Antibody Fv designs against a GspG domain protein

This site on a bacterial type II secretion system protein GspG C-terminal domain-containing protein posed a problem of mixed chemistry: hydrophobic side chains lay among charged and polar ones on helices and a loop. All structures and outcomes here were computed by a predictive model, not measured.

Target: MRYFLIFLVLFPACSSEPAREAGRTYTRKVLKLPERVKVIDDLRIIRNSLELYRAEHGRYPSSLDELNLRLNYPGEYEYDKNTGKVKSKHYPSL

Starting Fv: VH: EVKLVESGGDLVKPGGSLKLSCAASGFTVSDRFMSWVRQTPDKRLEWVATIRSRGGETYYPDSVKGRFTISRDNAKNTLYLQMSSLKSEDTAMYYCARWTHASFLGLDYWGQGTTVTVSS VL: DIELTQSPSSLTVTAGEKVTMSCKSSQSLYHSKFEMDSLTWYQQKPGQPPKLLIYWASYLASGVPDRFTGSGSGRDFTLTISSVQAEDLAVYYCQNSNEFPSTFGAGTKLELK

This is the structural model for those sequences.
């Protein structure tokens, strides 16, 4: 589960000085974790809805707007109507 | 603006027939799964019919199967429910409702309803 | 057929209180392909048709205030209102959207003191 990675990031190793230095860098990345969690959540609902749409209509929708989804970050996502692939602009690997 | 307007509800005797209409605007009715859902006097909700997007496939619960027929007129952008062999337990407010683009999400728009009363 | 049992049948609370209500399914609503539960919540205010509130157990429909939270999985689901407002007075219904026949719970009526 992608949410599982968030918990690993929030709880860095409990060791001393190296963990503190990695913890400071990690804390800066962790301060962005709520944003990543919300993007992961948006991508899940979009991808599932696209698959359901295709199963019902035999094609992908012309735009994500047809899905009428409430997204945490509207406009963050790039969508290819021919392949049904979607990715985040700021987090393209997710 | 999406709008669903039901009509045709009436007082009928047991064994009678009635045809409900649902005029849709703001979307093409054949692009969505469409349903009739009724609310009985005790406020319970009961699904009574669904017609699939773009096809003619229809679905009914056992309580109305063989007595009710859902249909659609794409030229008029209108959904119908033909009811026959009506029983007192069919007394309800009948809603026309639209599924999201997938039947697993929910009914995202409902009309105001039309009342059917089956009474001797 | 999937039976949905909602509890309690009614609640009376003070504005600003947290409210929790339950929907229990006779069968799992989990969809393994999508890794989601096909459980939907509706709000019906007096004199109005039902309004879509939450789908897939936990996703808010467009226009729904953030004070509403859906949770649960499998057979046990919860709707929570973190701070009840006067406009939240309604009957809340859950629905099985996983399969036909699509069934509804009997509703939970929310009232304010």

Numbering is sequential along each chain, and binder residues are marked VH or VL. Initially, VH faced target L52, Y53, E56, H57, E66 and L67, while VL covered target I45, N48, E51, L52, L69 and R70.

With S to T at VH position 103 and L to V at VL position 60, the predicted hold on the target loosened. The serine had hydrogen-bonded to target E56, and the leucine had rested against target R70. The new complex could not be placed reliably, leaving the cause unclear.

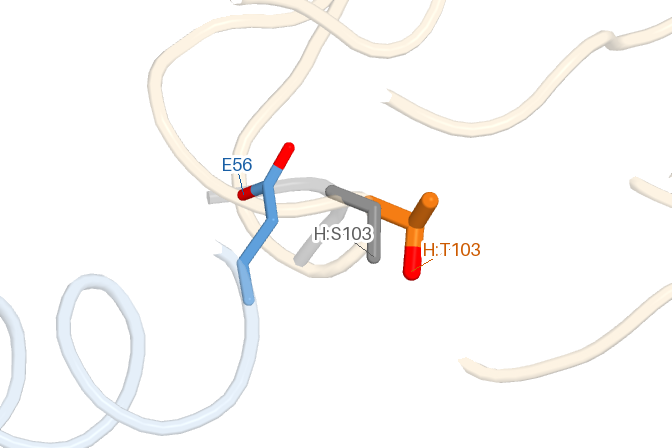
S to T at VH 103 near target E56, with the old side chain gray, the new orange and target residues blue. In every panel, a dashed line is a polar contact in that particular model; some don't hold up in repeat predictions, and the text doesn't count them.

F to S at VL position 34 with W to V at VL position 56 greatly weakened predicted binding. Both rings had covered target N48 and L52, with the phenylalanine also reaching E51 and the tryptophan I45. No dependable pose remained, plausibly because so much nonpolar surface was removed.

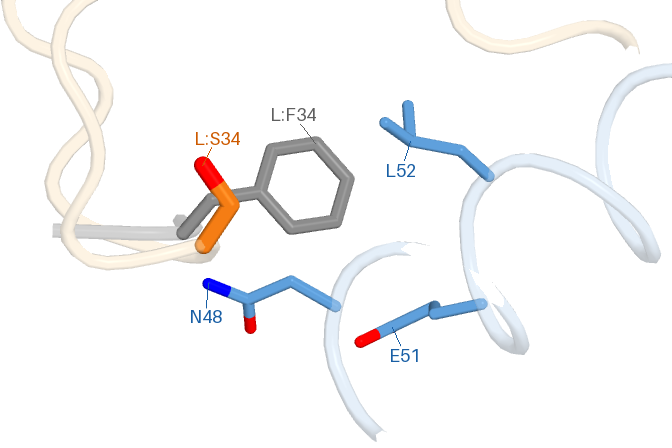
F to S at VL 34, overlaid on the earlier pose, with target N48, E51 and L52.

S to Y at VH position 103 with K to Y at VL position 33 left the modelled hold looser than the current lead's. The VH residue exchanged its hydrogen bond to target E56 for contact with V9. The VL tyrosine hydrogen-bonded to target E51 but could not supply lysine's salt bridge. Either loss may have mattered.

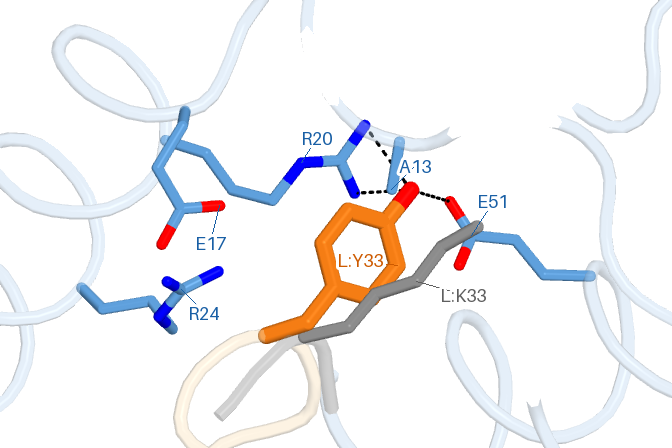
K to Y at VL 33 near target E51, with the old binder overlaid on the new pose.

As a result of A to K at VH position 102, much predicted affinity was lost. This CDR-H3 alanine had sat against target L52. The new pose was uncertain, but a long, charged side chain probably fitted poorly beside that leucine.

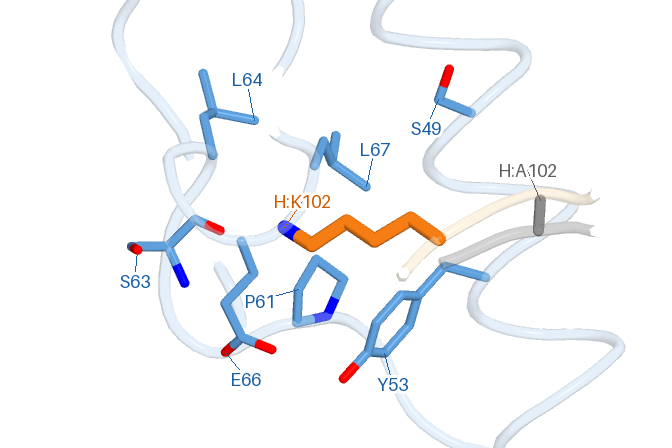
A to K at VH 102, overlaid on the earlier pose, with target S49, Y53, E66 and L67.

Relative to the current lead, D to L at VH position 31, A to V at VH 102, Y to P at VL 55 and L to E at VL 60 were predicted to strongly disfavor complex formation. The original residues had respectively grazed target H57 and contacted L52, I45 with L69, and R70. Proline may have distorted the framework, but no trustworthy pose emerged and no substitution was isolated.

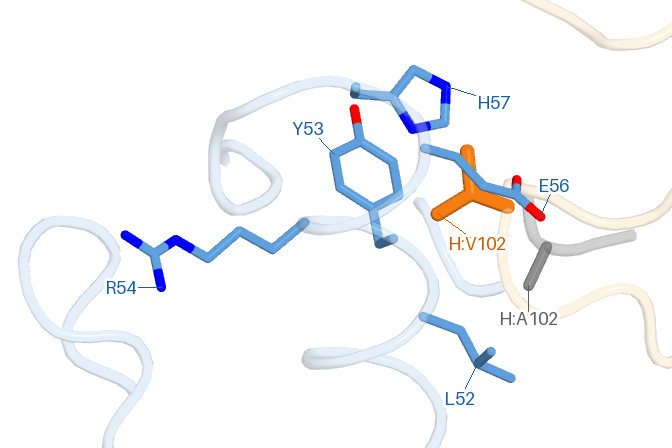
A to V at VH 102, overlaid on the earlier pose, with target L52, Y53 and E56.

With F to D at VH position 33 and Y to W at VL position 59, the computed hold loosened sharply. The original rings had lain against target E56 and I45, respectively. Aspartate may have been repelled by E56, although the pose was unresolved and the bulkier tryptophan could also have contributed.

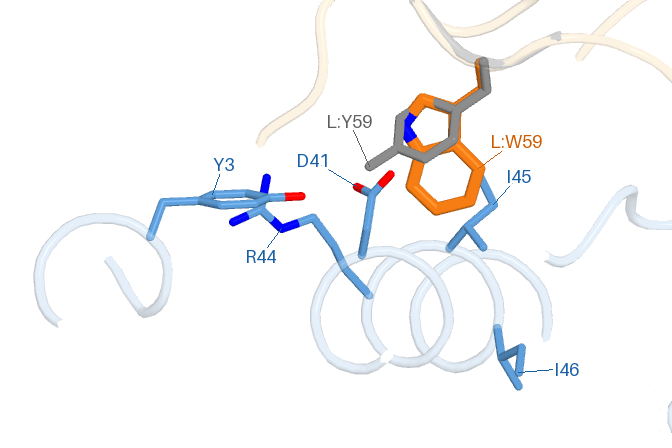
Y to W at VL 59, overlaid on the earlier pose, with target D41, R44 and I45.

F to W at VH position 33 improved predicted binding. In a shifted pose, this CDR-H1 residue kept its ring against target E56 and added a hydrogen bond to it. Tryptophan's NH donor, which phenylalanine lacks, probably explained the gain. This design became the current lead.

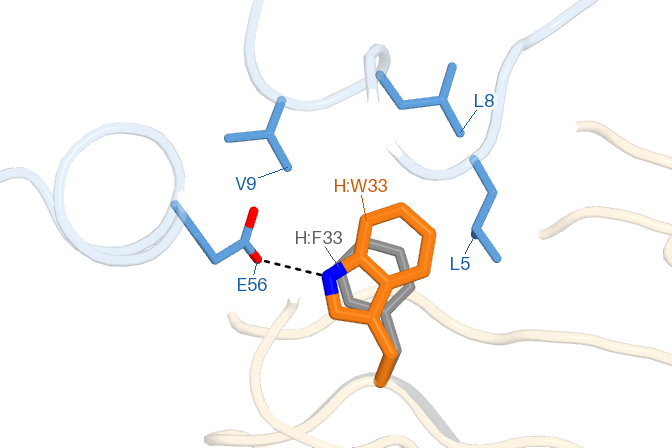
F to W at VH 33 near target E56, with the old binder overlaid on the new pose.

R to V at VH position 54 left the predicted hold far looser than the current lead's. The CDR-H2 arginine had leaned on target H57, whereas valine made a backbone hydrogen bond to target E56 as the pose moved. That exchange did not clearly explain so large a loss.

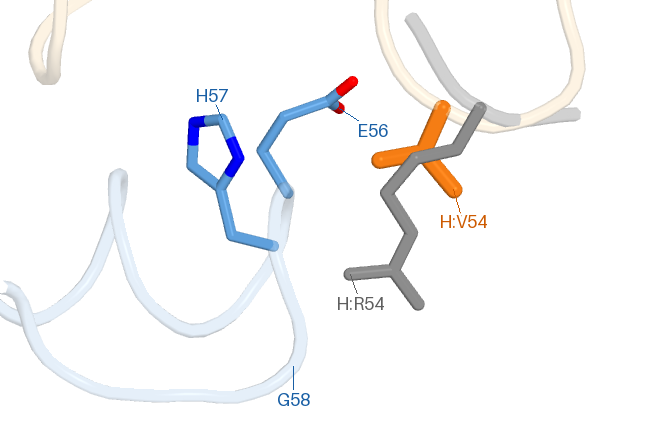
R to V at VH 54 with target E56, H57 and G58.

As a result of T to N at VH position 100, H to L at VH 101, G to S at VH 106 and Y to K at VL 59, predicted affinity was gained. The contacts did not explain why. In the shifted pose, VH 101 left target Y53 to graze L52 and E66, while VL 59 lost a hydrogen bond to the target D41 backbone and only brushed I45. VH A102 and VL Y55 also lost packing, and VH 100 and 106 had no consistent contact before or after. All four substitutions were carried forward.

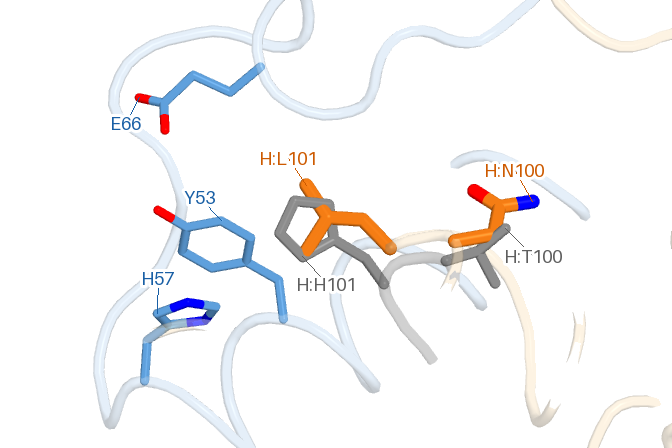
H to L at VH 101 and T to N at VH 100, with target Y53, H57 and E66.

Against the current lead, W to Y at VH position 33, E to P at VH 57, F to L at VL 34 and E to R at VL 35 were predicted to strongly disfavor the complex. No reliable pose was found. Replacing the rings on target E56 and on N48, E51 and L52 may have been costly, as may putting arginine near target R44. VH 57 had made no lasting contact.

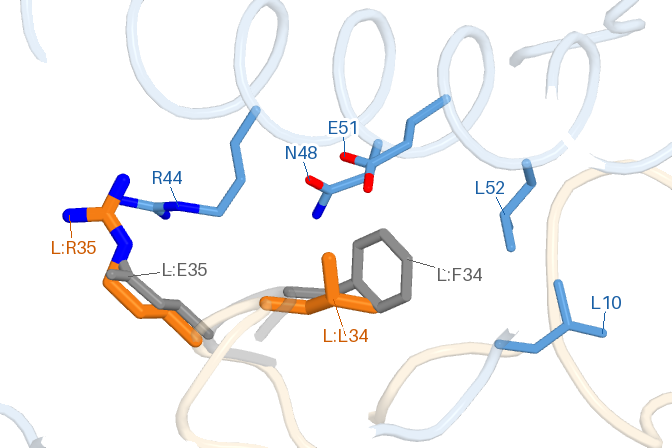
F to L at VL 34 and E to R at VL 35, overlaid on the earlier pose, with target R44, N48, E51 and L52.

With Y to M at VH position 59, S to T at VH 103, E to T at VL 35 and Y to V at VL 55, the modelled hold loosened. The pose shifted, VL 55 lost light contact with target I45 and L69, and VH A102 gained a backbone hydrogen bond to target S49. The other substituted positions had marginal contact at most, so no cause stood out.

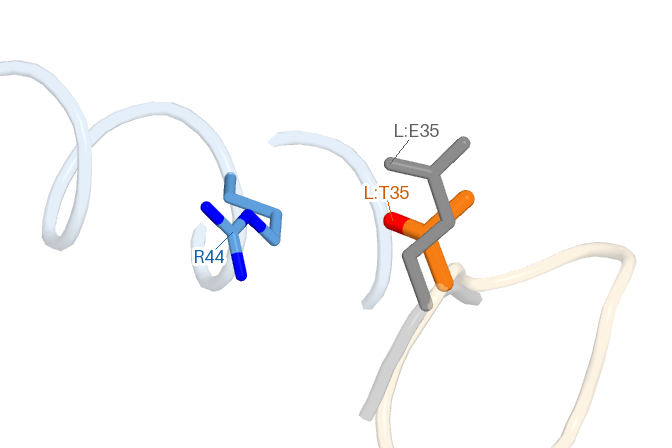
E to T at VL 35 with target R44.

R to V at VH position 54, now made on the updated lead, greatly weakened predicted binding. Here arginine had no persistent contact, while valine met target E56 through packing and a backbone hydrogen bond. As the pose moved, VH L101 and F104 gained target Y53 and E56, respectively, and VL F34 lost target E51. These mostly added contacts left the decline unexplained.

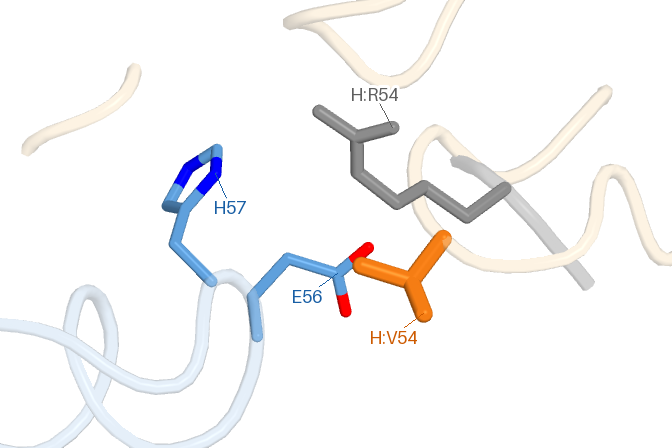
R to V at VH 54 with target E56 and H57.

L to D at VL position 60 with E to L at VL position 99 left the expected hold about as it was. Aspartate stayed against target R70. In a shifted pose, the new leucine reached target F11 and VH W33 reached target F7, perhaps offsetting the lost backbone hydrogen bond from VL A61 to R70. Neither substitution was kept.

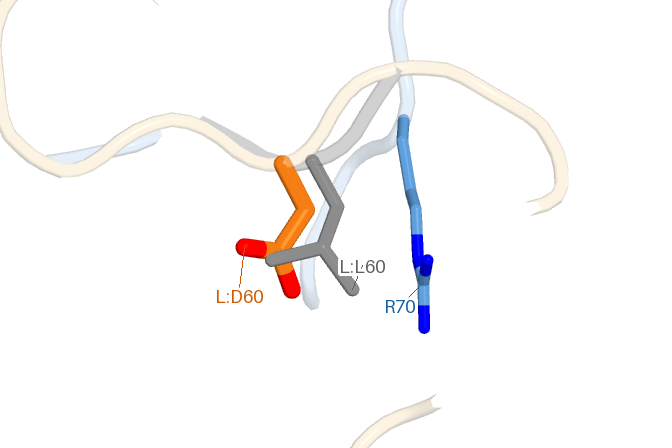
L to D at VL 60 with target R70.

As a result of L to F at VH position 101, F to V at VL 34, K to Y at VL 59 and F to V at VL 100, much computed affinity was lost. Of these residues, only VL F34 had been closely engaged, on target N48, E51 and L52. Its removal was a plausible cause, though unconfirmed without a dependable pose or a separate test.

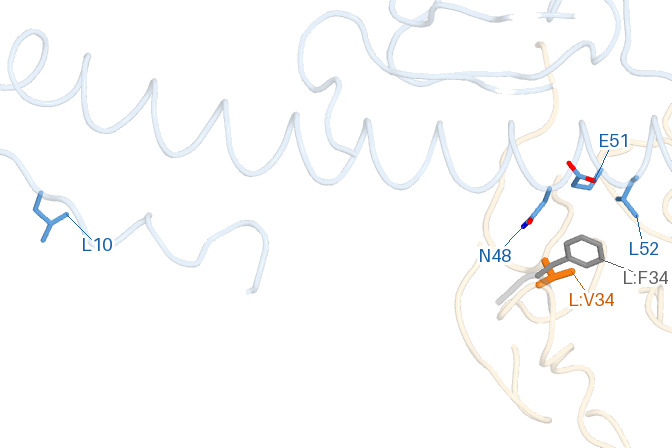
F to V at VL 34 with target N48, E51 and L52.

Relative to the current lead, D to E at position 31, Y to G at 59, S to R at 103 and F to M at 104, all in VH, were predicted to strongly disfavor complex formation. VH 104 moved from target L52 to I6, and the new arginine engaged target N68, while VH 31 and 59 stayed peripheral. VH W33 and R52 lost their polar bonds to target E56 and met the target's hydrophobic N-terminal stretch, apparently a poor exchange.

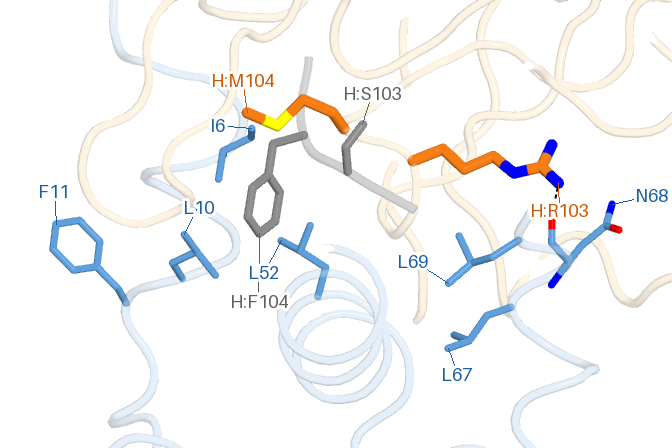
F to M at VH 104 and S to R at VH 103, with target I6, L52 and N68.

With R to V at VH position 54 and W to G at VH position 99, the predicted hold tightened, and both were kept. Unlike arginine in the preceding lead, valine lay against target H57. It and VH S53 made backbone hydrogen bonds to target E56, while VH L101 gained target Y53 and VH F104 gained E56. Valine alone had fared badly on the same lead, so glycine made the difference despite having no regular target contact. Removing the bulky tryptophan may have let the loops adjust without moving the whole Fv.

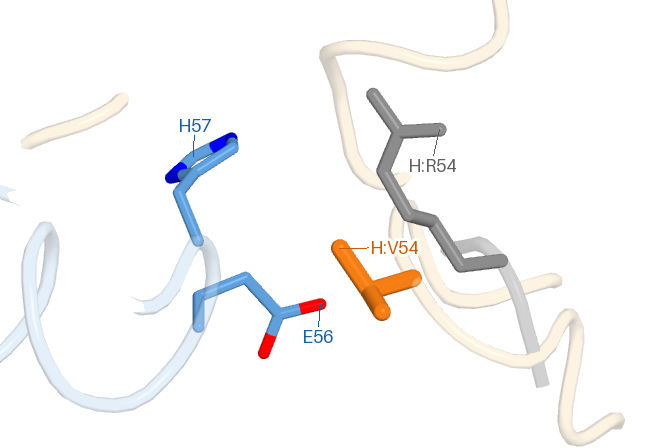
R to V at VH 54 beside target E56 and H57.

W to M at VL position 56 greatly weakened predicted binding. The CDR-L2 tryptophan had covered target I45, which methionine only grazed. VH L101 slipped from target Y53 to L67 and VL F34 lost target E51, although VH gained packing on target E56. A broad, rigid ring probably supported this patch better than a flexible chain.

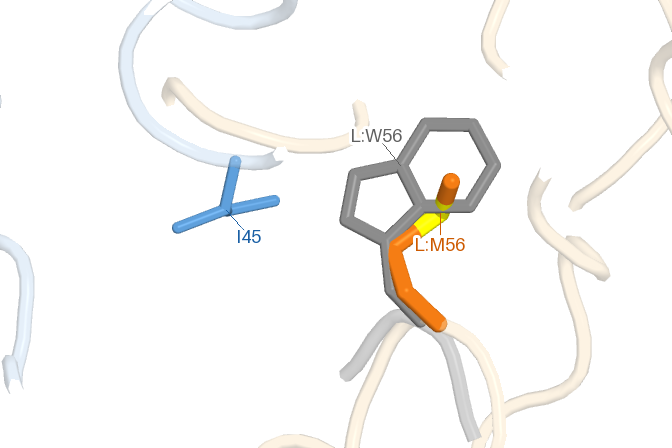
W to M at VL 56 with target I45.

The best design carried VH W33, V54, G99, N100, L101 and S106, with VL K59. It had a confidently modelled interface and was predicted to bind far better than the start.

Final Fv: VH: EVKLVESGGDLVKPGGSLKLSCAASGFTVSDRWMSWVRQTPDKRLEWVATIRSVGGETYYPDSVKGRFTISRDNAKNTLYLQMSSLKSEDTAMYYCARGNLASFLSLDYWGQGTTVTVSS VL: DIELTQSPSSLTVTAGEKVTMSCKSSQSLYHSKFEMDSLTWYQQKPGQPPKLLIYWASKLASGVPDRFTGSGSGRDFTLTISSVQAEDLAVYYCQNSNEFPSTFGAGTKLELK

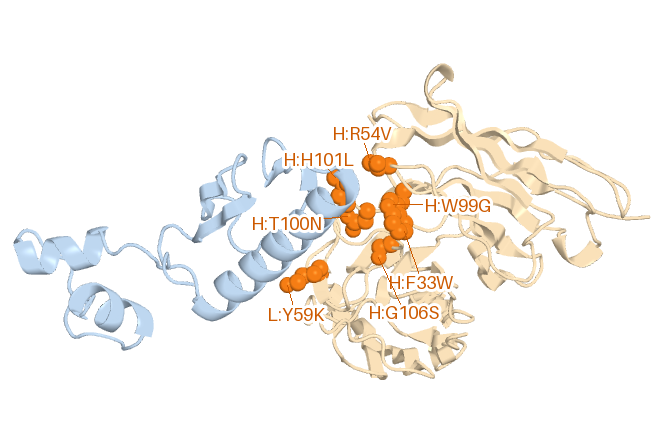
The final complex, with the target pale blue, the binder pale orange and side chains changed from the start as orange spheres.

The predictions favored surrounding target E56 with polar partners: tryptophan at VH 33, a salt bridge from VH R52 and hydrogen bonds from VH S53 and the V54 backbone. Valine there was favored only alongside glycine at VH 99. Hydrophobic VH L101 and F104 covered target Y53 and L52, and the large VL W56 ring was preferred on target I45. VL F34 spanned target N48, E51 and L52, and every design replacing it fared far worse, though it was never changed alone. The best model also retained salt bridges from VL K33 to target E51 and from VL D66 to target R70. The predictions argued against lysine at VH 102, against shrinking those two VL rings and, less certainly, against an acid at VH 33 or trading bonds to E56 for contact with the target's N-terminal stretch.